The target is a formylmethanofuran dehydrogenase subunit E domain-containing protein from Thermoproteota.

Target sequence: MSYLTFEDAVRFHGHIGPYLAIGYRAGTLARNVLKPRDIYDMYAEIHVPLKRPYTCIADGVQCSTSCTLGKLNIKLIDSNELSISFFCKSSNRKLVLRVKEFIIDEISRIGNLEKAAKYIMSLSPDELFDIANYLAST

Starting nanobody, numbered sequentially along the chain: DVQLQESGGGLVQAGGSLRLSCAASGSSLDDYVVGWWRQAPGKEREFVARIVDENRIDLADSVKGRFTISIDSAENTLALQMNRLKPEDTAVYYCFAVRFRIYWGQGTQVTVSS

Backbone model:
């Protein structure tokens, strides 16, 4: 196994946080659904407002997928929404995960970053994301 | 690290009640978001209940009004009180705790007969 744990992601990022957790969960789901052959087989696009805390999603995705800046298989894209797209090269499949709007409200209501992160980590994928899965080659 | 062990499962008639317990060792459950998930044969594991903190408890729509979740901090146990049980509640119930990683119990079988 070459993928980092969420605990590793917290150490990499420097602290625990809910947007780190969102990115980590997104990448974990993408690995499970797309089943990439190796650490080069997947590409990630992260569509968020280009400011903290939203950009912290990228650190979580890097840790859970090994889609990294250094391998050039991850990209941050300025957007009004919070969504993460994954493309698996070998299968020509695409997964789009859109963070459900109420999650942002819940993070604000919880307030405490550690509690909010634990909350995110406790959710089912369907509670956290609107999920769309495509075969891109038709 | 935390280790989780469920107990209290069994066979119960529809309309009956059952109380599941999850004993934790190695760490205090108070440091975790804790909850219960279940898995019926041939289905994916589904959320049942979670305690986020002292003021926030989430229940799946299918169990609201029937199930209650609680922590006993002194005994370091998580409980699920299940009332007005239905055959569709039949599943393996898993205790769950999360902080930096996700910990699961081994599961306890609940069977609700007509």

Every structure and binding outcome described here is a computational prediction, not a measurement.

The first candidate carries F100Y+I102P in CDR3, and the modelled interface improves. F100 lies against the target's E7 and I16; the tyrosine keeps both and also reaches F6 and V10. I102 only grazes the target's M121, and proline makes no lasting contact. Broader ring packing is a plausible cause, though the mutations are not tested separately. This candidate becomes the parent.

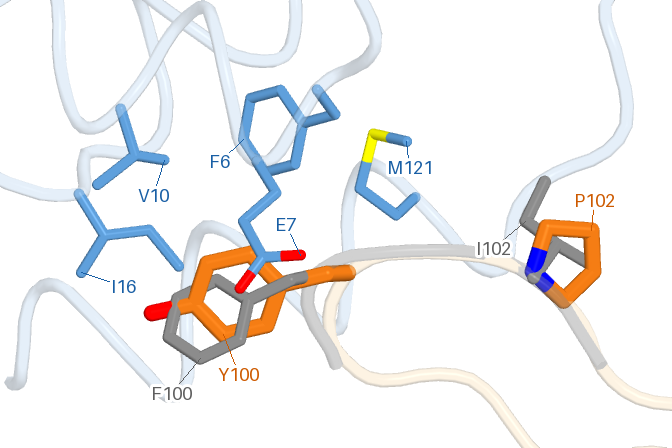
F100Y+I102P near target F6, E7, V10, I16 and M121, with old side chains in gray, new ones in orange and target residues in blue. These views use one predicted model apiece and draw its polar contacts as dashes; the discussion ignores those that don't recur across predictions.

With R56F in CDR2, the modelled interaction gets stronger. The arginine forms a salt bridge with the target's E106, whereas phenylalanine packs across E106, R109, I110 and Y119. Nearby, binder R50 gains contact with target Y119, V52 with I110, and D53 pairs with K115. Despite its charges, this patch seems to offer a ring plenty of nonpolar surface, including the aliphatic stems of the charged residues. F56 joins the parent.

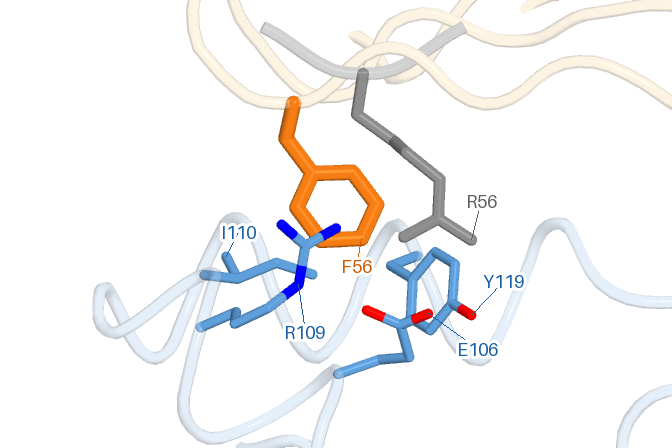
R56F beside target E106, R109, I110 and Y119.

Next comes V33L+F96L, and the modelled interface deteriorates sharply. In CDR1, V33 rests on the target's K118 and S122; leucine adds Y119, while the binder's F56 loses that same tyrosine. In CDR3, L96 gives up the phenylalanine's contact with target S122. The longer residue at 33 may disturb its neighbours, but either mutation could be responsible, and neither is kept.

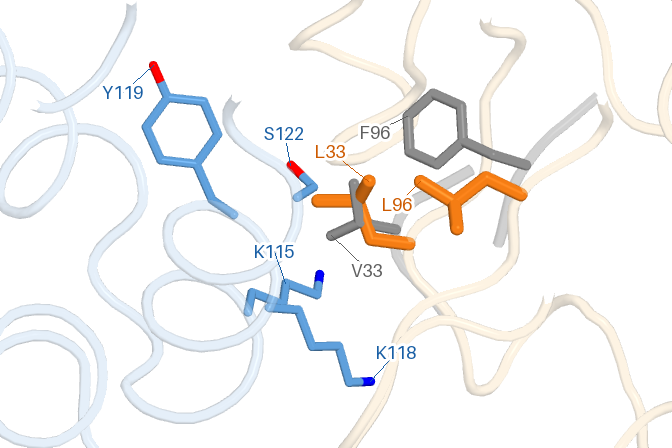
V33L+F96L with target K115, K118, Y119 and S122.

D31A+R50Y makes the modelled interaction much weaker, with no reliable placement of the nanobody. In the parent, CDR2's R50 lies against the target's Y119, hydrogen-bonds to S122 and its backbone, and forms a salt bridge with E127. Tyrosine cannot reproduce that charged network. D31 in CDR1 bonds to target K118 through backbone, which alanine could in principle preserve, so I suspect the lost arginine. The parent stays.

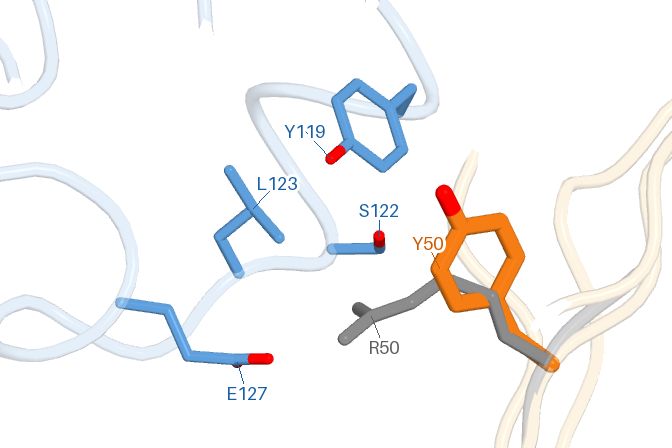
R50Y, laid onto the parent's pose, with target Y119, S122, L123 and E127.

For D53H+Y100G, the modelled interface deteriorates badly, and the pose is too uncertain to read. Histidine removes the negative charge with which D53 pairs with the target's K115. Glycine removes the whole ring that covers target F6, E7 and I16, and probably loosens CDR3 too. Both are discarded.

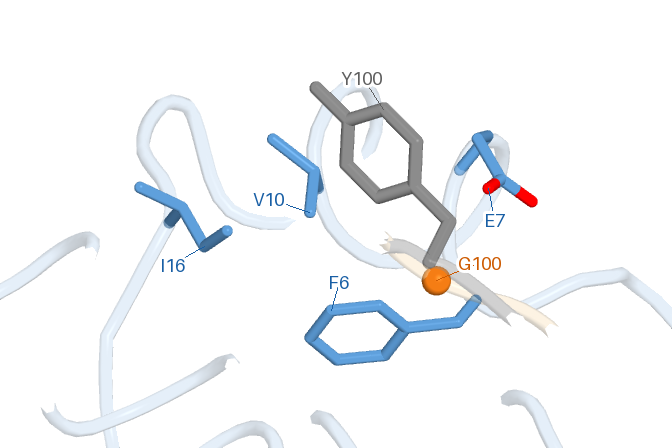
Y100G at target F6, E7, V10 and I16.

The CDR2 pair V52T+D58T leaves the modelled interaction far weaker. V52 sits on the target's I110 and Y119, but threonine, similar in shape and more polar, only brushes these and K115. D58's faint contact with target Y119 disappears. Binder R50 also loses its bond to the target's S122 backbone, and Y100 leaves I16. A hydroxyl may be unwelcome on the greasy surface under position 52, though the pair cannot establish that. The parent is unchanged.

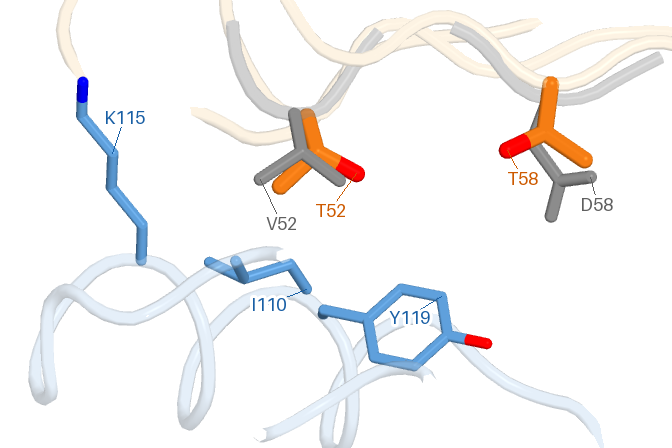
V52T+D58T near target I110, K115 and Y119.

With D31Q+Y100D, the modelled interface deteriorates markedly. Q31 retains the backbone hydrogen bond to the target's K118. D100, however, gives up the tyrosine's packing on target F6, E7 and I16 and puts a negative charge beside E7. Lost packing together with repulsion is the likelier explanation, and the candidate is dropped.

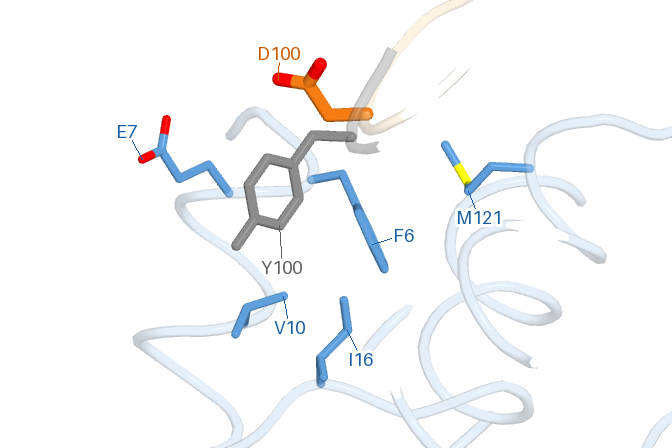
Y100D among target F6, E7, V10, I16 and M121.

D58Q+R99A follows, and the modelled interaction gets stronger. Where D58 hardly reaches the target's Y119, glutamine packs against it and hydrogen-bonds to both Y119 and E106. A longer, neutral amide should suit an acidic neighbour better than aspartate does. In CDR3, R99 no longer has its starting salt bridge to target E114 and simply leans on K118, as alanine also does. Binder F96 loses contact with target S122. The new hydrogen bonds are an attractive explanation, but the credit is shared, and both mutations enter the parent.

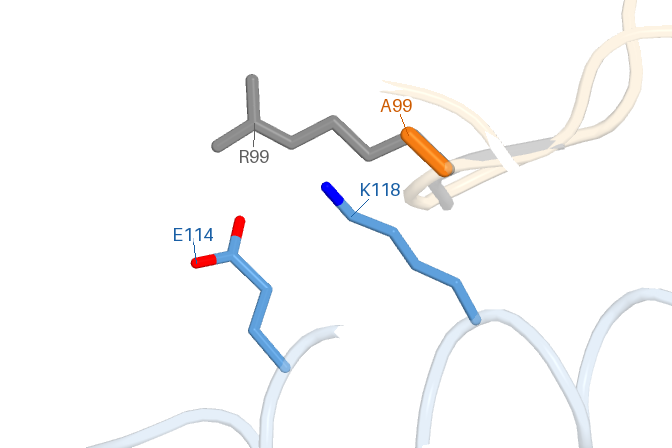
R99A beside target E114 and K118.

Under F56W+V98L, the modelled interface deteriorates severely. Tryptophan keeps the target's E106, I110 and Y119 but loses R109. In CDR3, leucine adds target K118 to the valine's contacts with M121 and S122, and binder R50 picks up target L123. The contacts do not explain so large a drop, although the extra bulk may fit poorly. Neither mutation is retained.

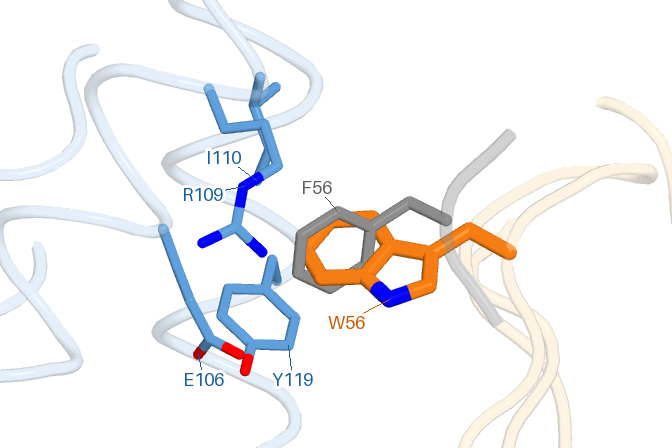
F56W against target E106, R109, I110 and Y119.

D53T+V98T leaves the modelled interaction about as strong as before. T98 rests on the target's M121 and S122 just as valine does. T53 still touches target K115 without the salt bridge, while binder D30, Y32 and V52 gain backbone hydrogen bonds to that lysine, perhaps in compensation. With nothing gained overall, the parent stands.

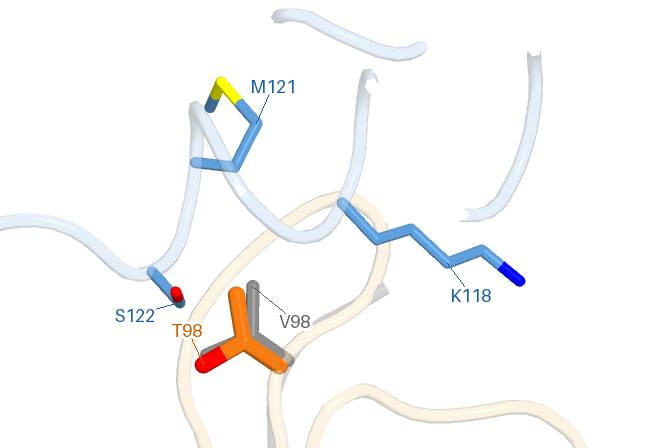
V98T with target K118, M121 and S122.

On its own, F56Y makes the modelled interaction weaker. The tyrosine hydrogen-bonds to the target's E106 and still packs on E106 and R109, but it loses I110 and Y119. Satisfying the hydroxyl seems to draw the ring off the hydrophobic part of the patch, at a cost the new bond does not repay. F56 stays.

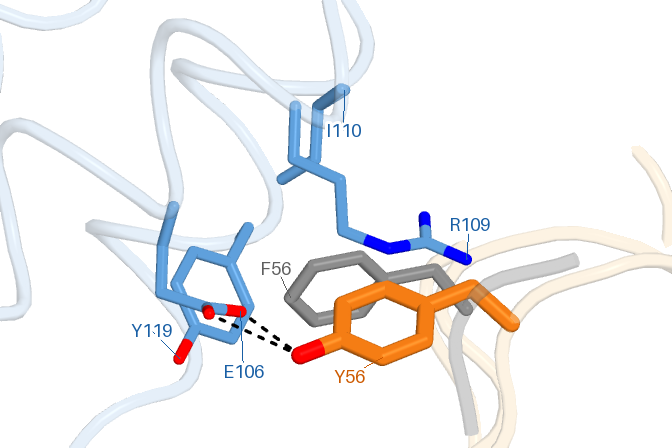
F56Y beside target E106, R109, I110 and Y119.

When the candidate carries F56K+A99L, the modelled interface deteriorates greatly. Lysine forms a salt bridge with the target's E106, but lies against the like-charged R109 and abandons I110 and Y119. Binder D53 switches its salt bridge from target K115 to R109, and F96 regains target S122. L99 touches target K118 as alanine does. As with the original arginine, an ion pair at 56 appears a poor substitute for ring packing, though L99 may contribute. Both are set aside.

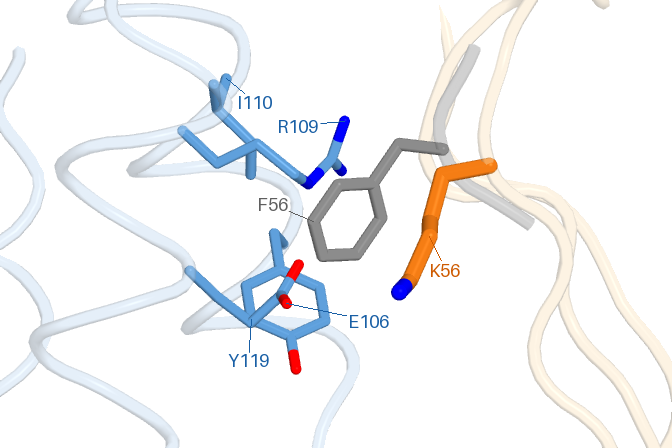
F56K with target E106, R109, I110 and Y119.

F56L+Y100F yields a weaker modelled interaction. Of the target patch under F56, leucine holds only I110. F100 keeps the tyrosine's contacts with target F6, E7 and I16 and adds V10, so the visible loss is at 56, where hydrophobicity without a broad, flat face may be insufficient. The parent is retained.

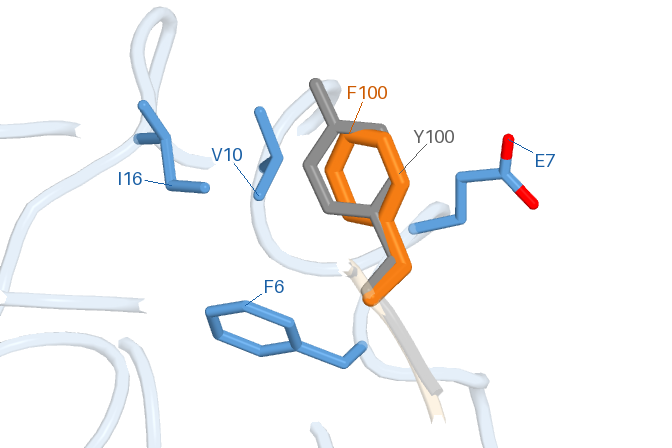
Y100F at target F6, E7, V10 and I16.

With R50T+Q58W, the modelled interface deteriorates drastically, and no dependable pose emerges. Threonine lacks the reach and charge for R50's bonds to the target's S122 and E127. Tryptophan replaces the amide that bonds to target E106 and Y119 with a bulky ring. Either loss could matter, and the candidate is not taken forward.

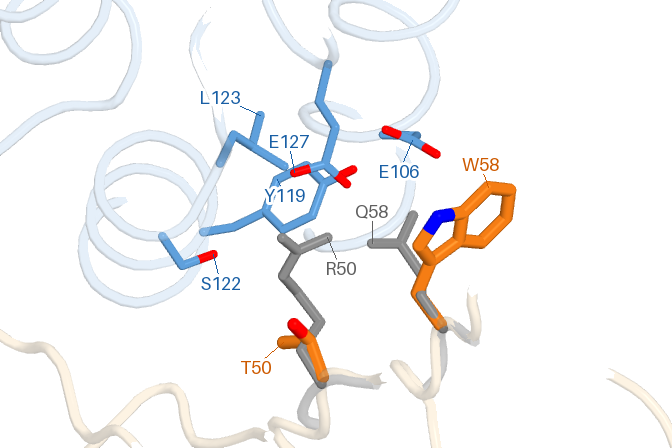
Q58W+R50T, laid onto the parent's pose, with target E106, Y119, S122, L123 and E127.

For V33L+Y100P, the modelled interaction gets much weaker. L33 again adds the target's Y119 to K118 and S122, while P100 keeps F6 and I16 but loses E7. The rest of CDR3 rearranges its contacts: V98 trades target M121 for K118, A99 leaves K118, and F96 returns to S122. Proline may be reshaping the loop, but L33 has now accompanied a large drop with different partners and remains suspect. The parent keeps V33 and Y100.

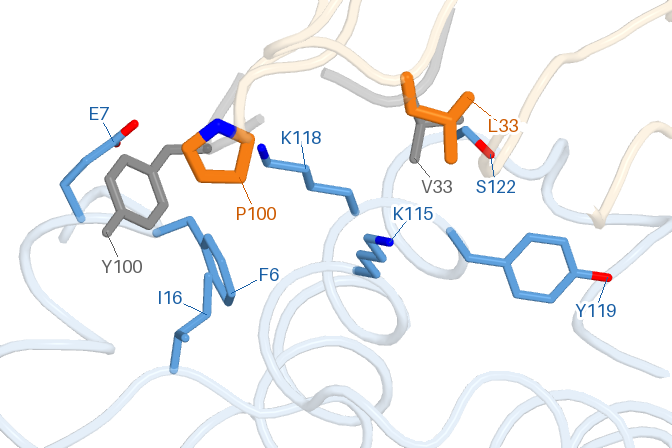
Y100P+V33L with target F6, E7, I16, K115, K118, Y119 and S122.

R50I+Y100W makes the modelled interface deteriorate steeply, leaving the binding mode unresolved. Isoleucine can make none of R50's polar bonds to the target's S122 and E127, and tryptophan puts a larger ring where Y100 meets target F6, E7 and I16. Because the other R50 replacements also lose the pose, this says little about tryptophan itself. Neither mutation is adopted.

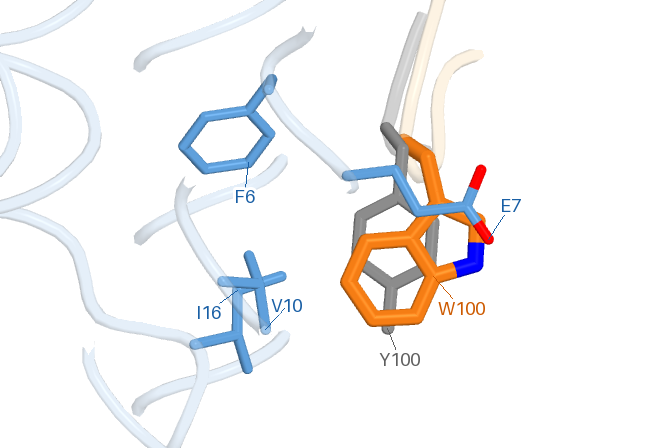
Y100W near target F6, E7, V10 and I16.

After D53T+N55T in CDR2, the modelled interface is essentially as good as the parent's. Position 55 has no persistent target contact with either residue. T53 again touches the target's K115 without a salt bridge, and the backbone bonds from binder D30, Y32 and V52 to K115 reappear. The parent carries on.

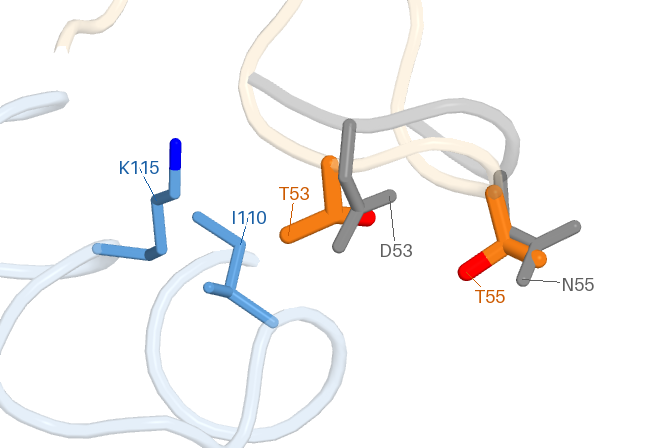
D53T+N55T near target I110 and K115.

D53T alone leaves the modelled interaction much the same. The salt bridge to the target's K115 is lost, the packing persists, and the same backbone bonds form, so this mutation suffices for the exchange. The lysine seems about equally well served by either arrangement, which also suggests that the accompanying V98T and N55T are close to neutral. The parent keeps D53.

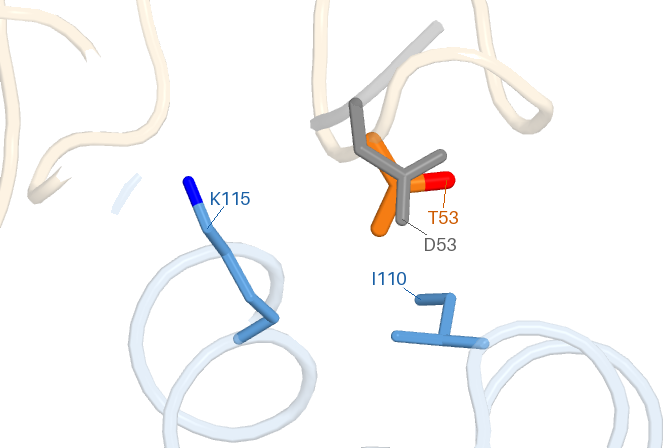
D53T beside target I110 and K115.

The best design overall is therefore the parent carrying R56F+D58Q+R99A+F100Y+I102P. Its modelled interaction is far stronger than that of the starting nanobody, and its interface is predicted with confidence.

Final sequence: DVQLQESGGGLVQAGGSLRLSCAASGSSLDDYVVGWWRQAPGKEREFVARIVDENFIQLADSVKGRFTISIDSAENTLALQMNRLKPEDTAVYYCFAVAYRPYWGQGTQVTVSS

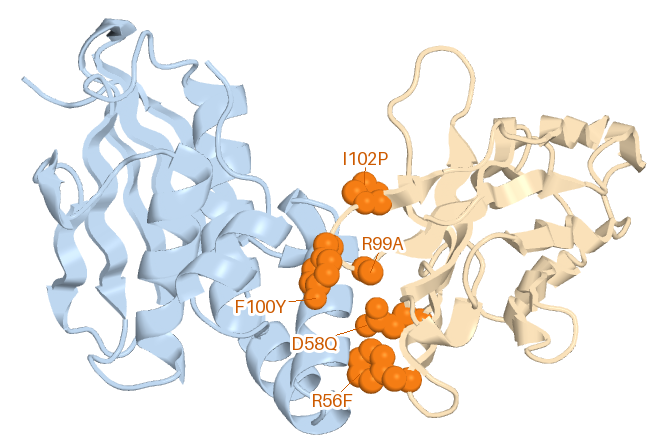
The whole final complex, with the target in pale blue, the binder in pale orange and side chains that differ from the start as orange spheres.

Against this target, the predictions favor a CDR2 that combines nonpolar packing with well-placed polar groups. Binder position 56 does best as phenylalanine, spread over target E106, R109, I110 and Y119, with valine at 52 alongside. Arginine at 50 ties into target S122 and E127, and every candidate replacing it loses its pose, though each carries another mutation. The neutral amide of Q58 suits target E106 and Y119, while position 53 can meet K115 with either aspartate or threonine.

In CDR3, the models favor a ring at 100, tyrosine or possibly phenylalanine, over target F6, E7 and I16. Position 98 suits a compact valine or threonine against target M121 and S122, and alanine suffices at 99 beside K118. Binder V33 on target K118 and S122, the D31 backbone bond to K118, and framework W37 on S124 complete the interface.

The predictions argue against a positive charge or a hydroxyl at binder position 56. From paired mutations, and so less firmly, they also discourage tryptophan or leucine at 56, leucine at 33 or 98, threonine at 52, and glycine, proline or an acidic side chain at 100.